# A minibinder against N-(5'-phosphoribosyl)anthranilate isomerase

The starting design was an 82-residue minibinder directed at a Rhodobacterales sequence annotated as N-(5'-phosphoribosyl)anthranilate isomerase. All structures and binding effects described here were computed, and none was measured in a laboratory.

Target sequence: MPLPLPAPDANLKSLPVGPFGPAPTNPGWAAALFDSRAARKGGILRRAVRDVDREIGRAAFLDEVRKRGFHCLECAGQFIIICNAGQIRIVC

Starting binder: SDEEELSREIEKVLKRVAPTLRRVAKENKDLSTRKRLMKLLAIAILAIMDKLMGGGPNTDFVLPEKHLNKIIKFVAKIIKEQ

Backbone model:
């Protein structure tokens, strides 16, 4: 059985819901997310983009990631947050 | 030990997805090295999390930094091969 790899999805078009759809005033959601054991240990969080949009909104979420110096990747409708403020070095 | 087993499982997944990573790297030669690295890294991490944590969209993965660095080095090597 071949590995079911998601196709890369680089399309960053906004959702059909307008830019002010989900309530943008849930900053506690991000704080709680990054206070988890995995985040505190410098782990990796995976969250559906749709869930993030619903809970806090994309722009506000990315601001919260940036404030903490973490790294956020997007692929196949998923955010991958590397909760390590250290550098990701390119050795090639 | 548990760390050696994790390392072996990560290596298995990386070897399995390597052809896909090479294809995506080739398809995206117009992107900067950093953008290609991040795109390939996302694919590799998703594949590893799917194998080790299941396919659920809301998962947390405590991954020691040395294993993350191994994944980054593997992806960077594929980019260098292009």

The binder's second helix lay across a hydrophobic patch formed by target I44, L73, C75, I80, I88 and I90. A short binder strand, T59 to F61, paired through its backbone with target I44 and R46. Binder D50 formed a salt bridge with target R46, which also hydrogen-bonded to the backbone of binder G54 and G56, while binder D60 bridged to target R47.

Each variant was made from the best design so far, called the parent. Edits always refer to the binder.

## V62E

The V62E variant looked like a better binder than the parent in the predictions. Just past the binder's strand, valine had packed on target A38 and K41. Glutamate packed on target R37 and A38 and formed a salt bridge with R37, probably profiting from a positive charge that valine could not use. This variant became the parent.

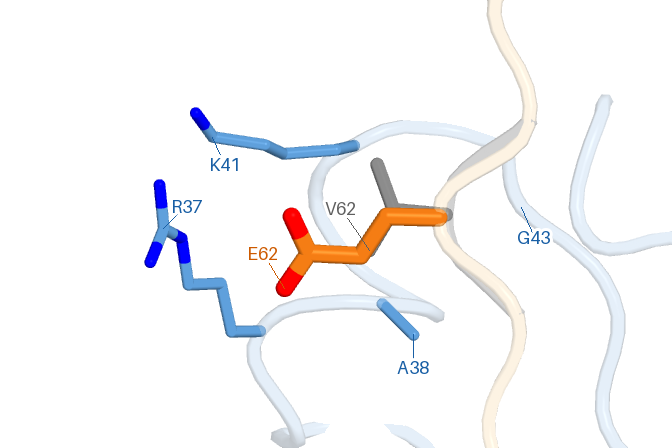
V62E near target R37, A38, K41 and G43, with the old side chain gray, the new one orange and target residues blue. Dashes in these pictures mark polar contacts in a single prediction; only those that persist from model to model count as bonds in the text.

## K73R

The predicted binding verdict for K73R was no change. Neither lysine nor arginine at this third-helix position held a steady contact with the target, and the parent stayed.

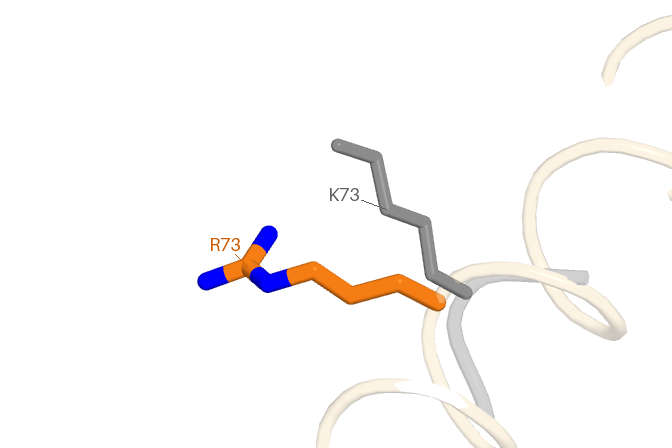
K73R, with no target residue near enough to draw.

## M38F, P57E and F61M

With M38F, P57E and F61M, the binder was predicted to perform like the parent. F38 added target I88 to the existing contact with L73, and M61 preserved the strand pairing and packing at target I44. In the loop, E57 bridged to target R50 but lay near the negative target D51. Gains and costs may have cancelled, and the edits were not kept.

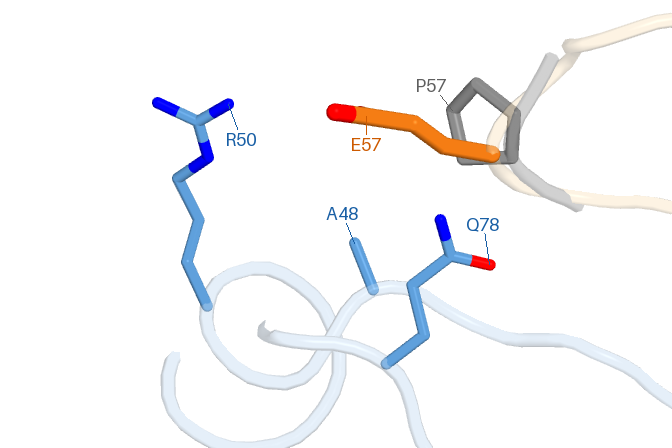
P57E beside target A48, R50 and Q78.

## I45F, N58L and E65R

Compared with the parent, the binder carrying I45F, N58L and E65R showed a large loss of predicted affinity. I45 had packed on target I44, I80 and I82, N58 had lain against target R47, and E65 had grazed target N84. The variant had no reliable docking position, so the loss could not be traced to a particular contact.

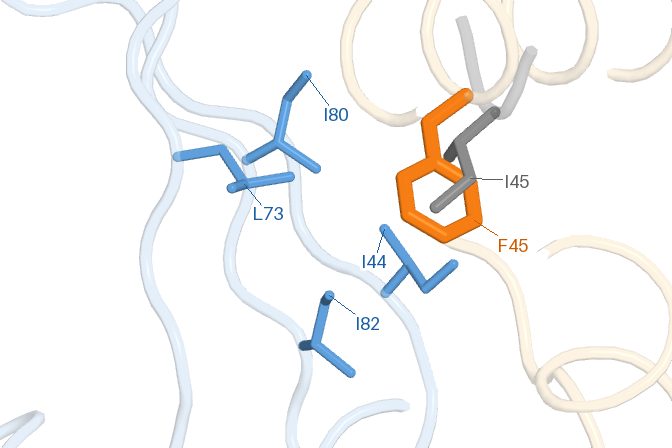
I45F amid target I44, L73, I80 and I82.

## D60E

In terms of predicted binding, D60E was a long step backward. Glutamate retained aspartate's salt bridge with target R47 and its packing on target A38 and L45. Nearby, however, binder G54 and N58 lost their backbone hydrogen bonds to target R46, and T59 stopped packing on it. The extra methylene may have preserved the charge pair at the price of shifting the adjoining loop.

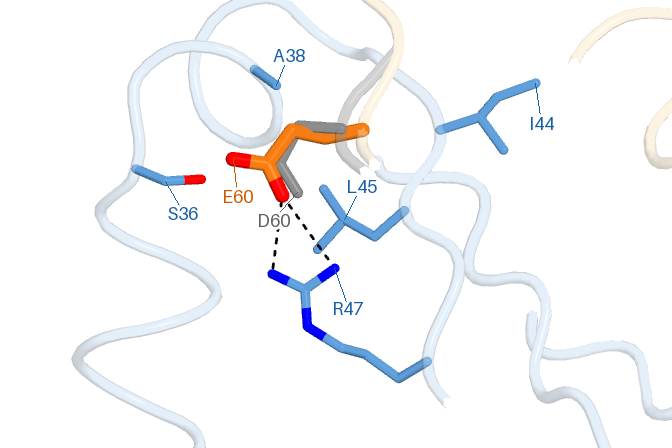
D60E with target S36, A38, I44, L45 and R47.

## R34W, M38F and T59W

Introduced together, R34W, M38F and T59W severely impaired modelled binding. Position 34 stayed off the target, and F38 again reached target I88. W59 spread over target I44, L45 and R46 but gave up threonine's side-chain hydrogen bond to R46, which also lost contacts with binder M49, G54 and N58. Crowding by the indole was a plausible cause, though no variant isolated it.

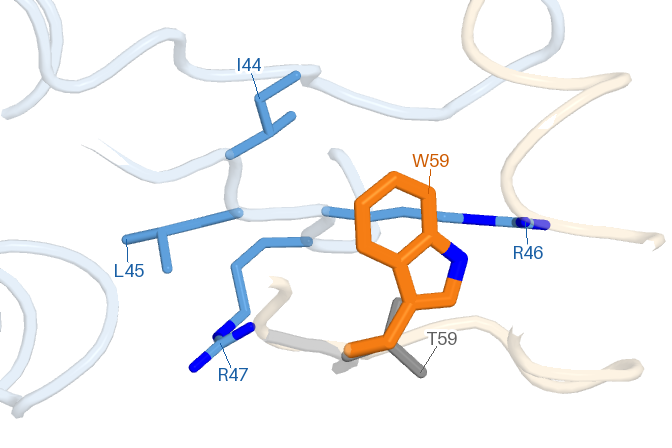
T59W against target I44, L45, R46 and R47.

## L37V, I45P, D50R and N58Y

The L37V, I45P, D50R and N58Y variant looked like a far worse binder in the predictions, and its placement was uncertain. Proline, which tends to break helices, replaced the packing residue I45, and arginine put a positive charge where D50 had paired with target R46. Either could have been damaging, although the other edits could not be excluded.

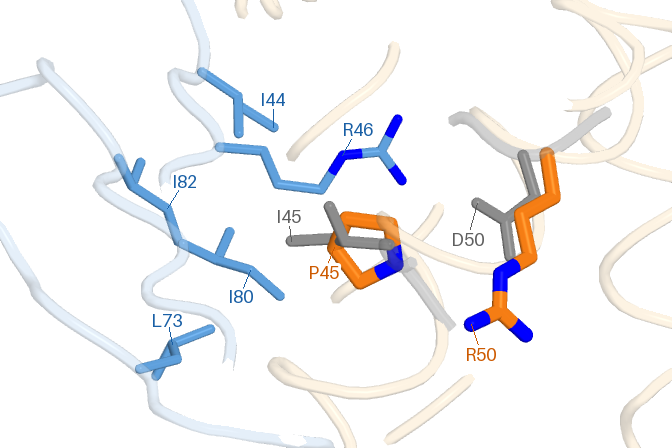
I45P and D50R, overlaid on the parent's pose, with target I44, R46, L73, I80 and I82.

## I45K, G55L, E65K and L68M

For I45K, G55L, E65K and L68M, the computed verdict was much weaker binding. No dependable complex emerged. G55, E65 and L68 had only brushed the target, whereas I45 had sat among target isoleucines. A lysine charge in that nonpolar setting was the likeliest liability.

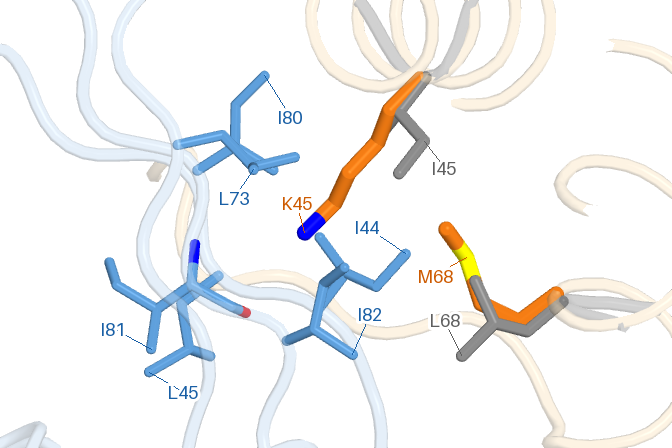
I45K and L68M, superimposed on the parent's pose, near target I44, L45, L73, I80, I81 and I82.

## E62D

The binder with E62D was predicted to underperform the parent. Aspartate formed salt bridges with target R37 and K41 but lost glutamate's packing on R37 and A38. The longer side chain apparently did better because it supplied both charge and packing, and E62 was retained.

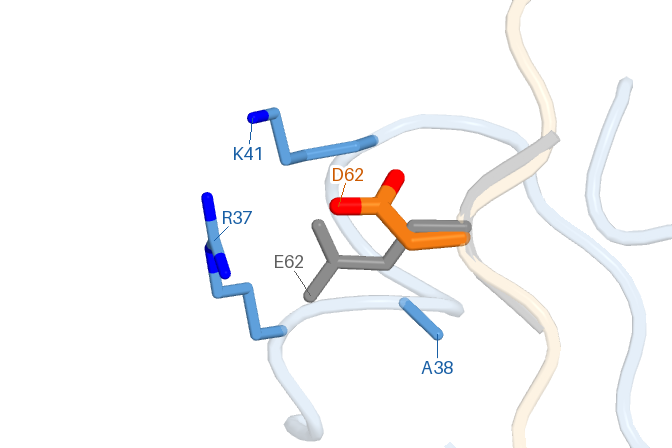
E62D beside target R37, A38 and K41.

## G55Y

Relative to the parent, G55Y produced no change in predicted affinity. Like glycine, tyrosine at this loop position only skimmed target R46. Neighboring binder P57 gained packing on target A48, but the parent remained.

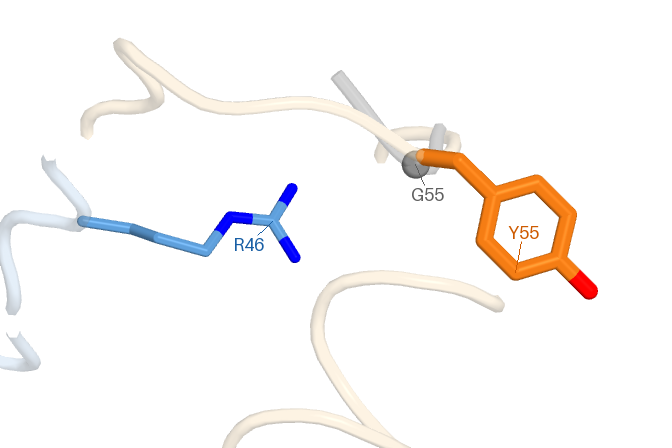
G55Y near target R46.

## I45F, G56N and E62I

For modelled binding, I45F, G56N and E62I were a major setback. F45 touched the same target isoleucines as I45, and N56 kept the backbone hydrogen bond to target R46. I62 packed on target A38 and K41, as the original valine had, without the salt bridge to R37. Binder L41 also left target L73, perhaps because the phenyl ring displaced the helix, but the edits' effects could not be separated.

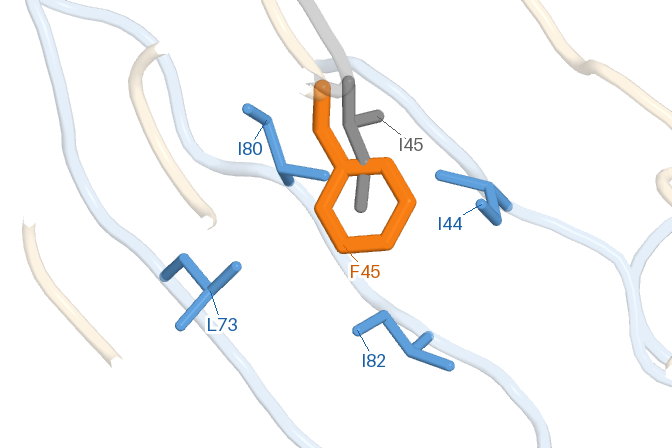
I45F facing target I44, L73, I80 and I82.

## F61H

Placed in the parent, F61H sharply weakened predicted binding. Histidine maintained the backbone pairing with target I44 but packed on target R46 instead. In the second helix, binder I45 lost target I44, and binder L46 lost target R46 and I80. This suggested that a hydrophobic side chain at 61 helped seat the helix as well as the strand.

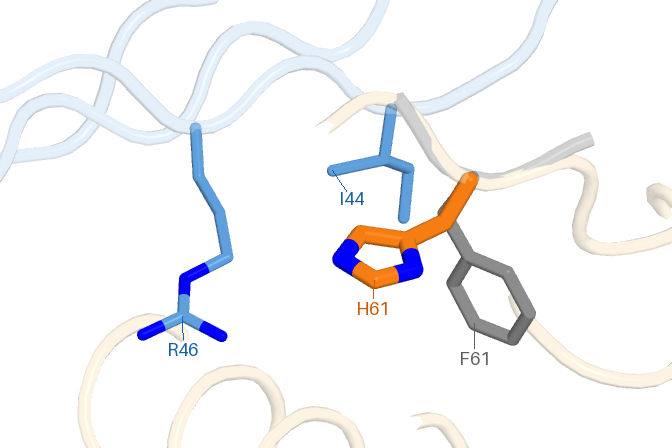
F61H with target I44 and R46.

## R34L, I45M and L63Y

The R34L, I45M and L63Y variant appeared far inferior to the parent in predicted binding. R34 had made no steady contact, while I45 had packed on target I44, I80 and I82, and L63 had lightly touched target G42 to I44. Methionine and tyrosine may have fitted poorly there, but the variant found no credible pose to show it.

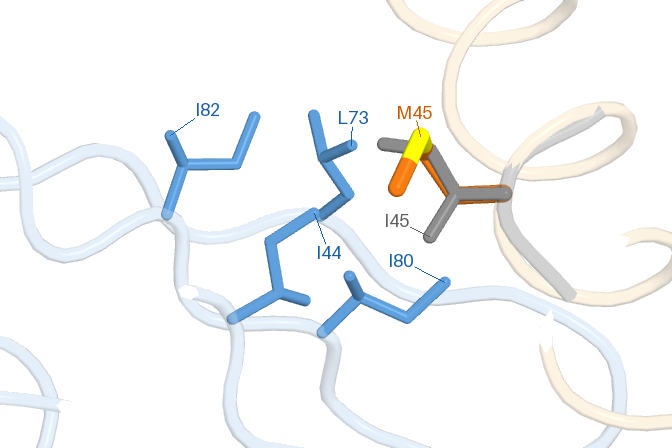
I45M, mapped onto the parent's pose, with target I44, L73, I80 and I82.

## L46S, M49I, L63I and E65Q

The predicted verdict for L46S, M49I, L63I and E65Q was improved binding. S46 traded leucine's packing on target R46, C75 and I80 for hydrogen bonds to R46, and I49 packed on that arginine as methionine had. I63 settled onto target I44, and Q65 hydrogen-bonded to target N84, where their predecessors had made only glancing contact. No edit could be credited alone, and all were carried into the new parent.

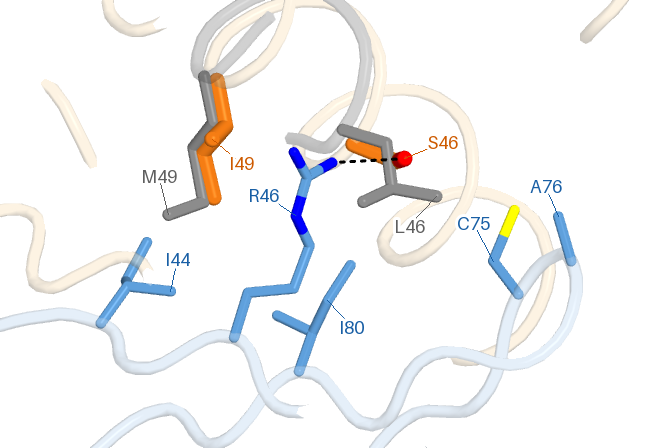
L46S and M49I near target I44, R46, C75, A76 and I80.

## A42V, N58Q and E62L

With A42V, N58Q and E62L, the binder was computed to fall far short of the parent. V42 extended alanine's packing from target L73 to C75 and I80, and Q58 added a hydrogen bond to target R47. L62 touched only target K41, abandoning R37 and A38. Losing that salt bridge probably contributed, and valine may have crowded the helix.

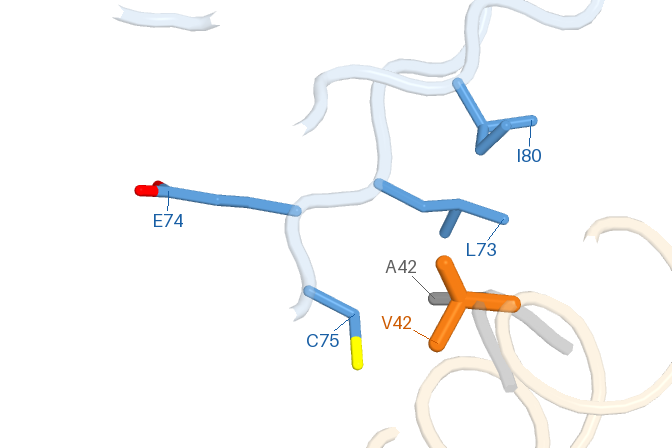
A42V against target L73, E74, C75 and I80.

## L37Q, S46N and D50P

The binder carrying L37Q, S46N and D50P showed a loss of predicted affinity. Q37 still packed on target I90, and N46 hydrogen-bonded to target R46 and the C75 backbone. P50, however, forfeited the salt bridge to R46, and binder G54 lost its hydrogen bond to the same arginine. Weaker coordination of R46 was a reasonable explanation.

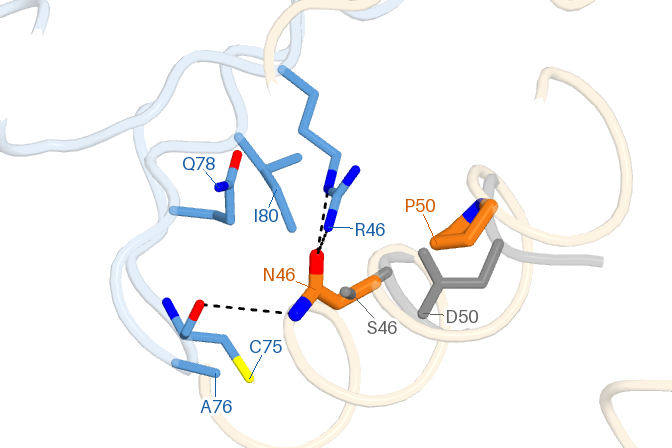
S46N and D50P with target R46, C75, A76, Q78 and I80.

## L37F, M38K and G55P

In predicted binding, L37F, M38K and G55P were an improvement on the parent. F37 extended leucine's packing from target I90 to C92. K38 packed on target L73 as methionine had, presumably through its aliphatic stem, and P55 remained at the fringe of target R46. Wider coverage or a stiffer loop could have helped, and the edits were adopted together.

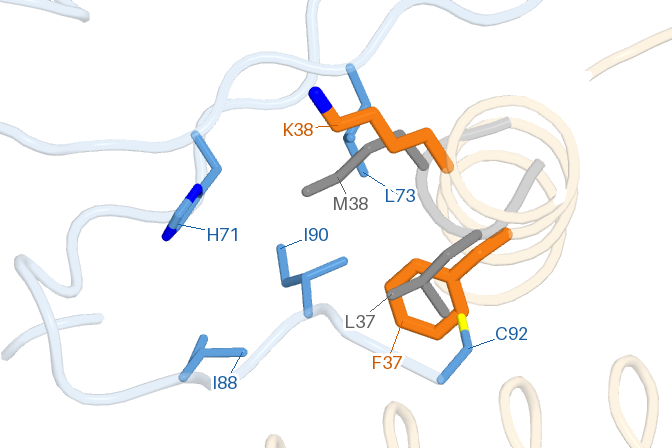
L37F and M38K near target H71, L73, I88, I90 and C92.

## D50A, D60P, E62K and K80R

Built into the parent, D50A, D60P, E62K and K80R greatly reduced predicted binding. No trustworthy pose was obtained. K80 had packed on target C92, and the other edits removed the acidic partners of target R46, R47 and R37. Lost charge complementarity and a proline in the pairing strand were both likely costs.

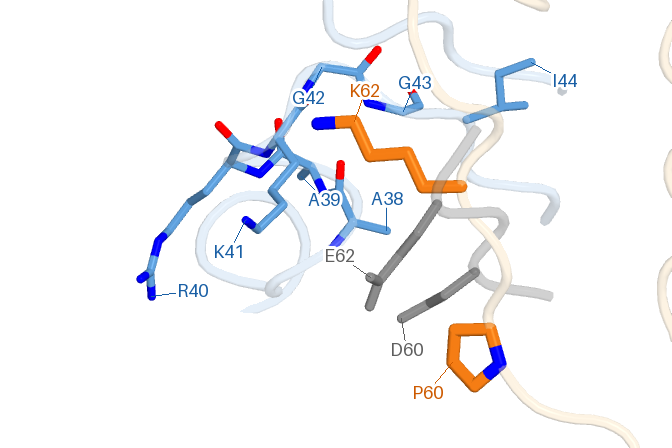
E62K and D60P, set on the parent's pose, beside target A38 through I44.

## K38P, L41Y and F61L

The K38P, L41Y and F61L variant looked much weaker than the parent in the model. P38, within the second helix, largely withdrew from target L73, while Y41 kept L73 and reached target I82, which binder I45 lost. L61 retained backbone pairing with target I44 but no longer packed on it. Helix distortion and poorer packing may both have contributed, and the parent stayed.

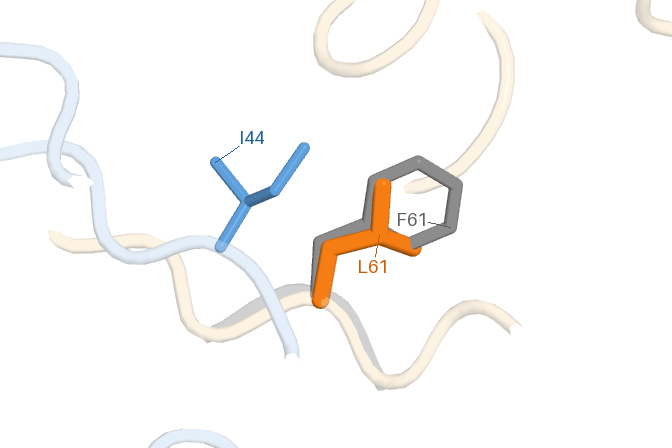
F61L next to target I44.

## The resulting design

The best design combined L37F, M38K, L46S, M49I, G55P, V62E, L63I and E65Q. Its predicted binding was far better than that of the start, and its interface was modelled with confidence.

Final binder: SDEEELSREIEKVLKRVAPTLRRVAKENKDLSTRKRFKKLLAIAISAIIDKLMGPGPNTDFEIPQKHLNKIIKFVAKIIKEQ

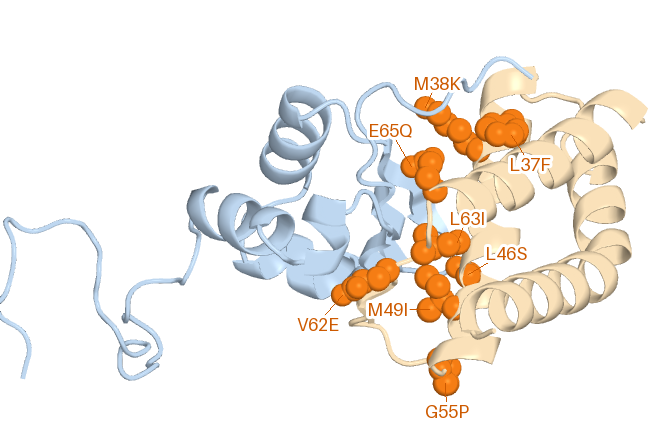
The final complex, with the target pale blue, the binder pale orange and side chains changed from the start as orange spheres.

## What the target favored

The predictions favored acidic partners for the target's arginines: binder D50 for R46, D60 for R47 and E62 for R37. Length mattered as well as charge, since single edits preferred aspartate at 60 and glutamate at 62. Target R46 was further held by binder S46, I49 and the backbone of G54, G56 and T59.

They also favored hydrophobic cover, with binder F37 on target I90 and C92, L41 and A42 on target L73, and I45, F61 and I63 around target I44. Methionine at 61 was tolerated alongside other edits, whereas histidine alone was very costly. Every variant that replaced I45 fared far worse, although each carried additional edits. Binder positions 55 and 73 accepted the substitutions tried.

The predictions argued for avoiding prolines in the contacting helix or strand, bulky replacements for T59, and loss of the acidic residues. Added contacts were a poor guide by themselves, as several variants gained them and still lost predicted affinity.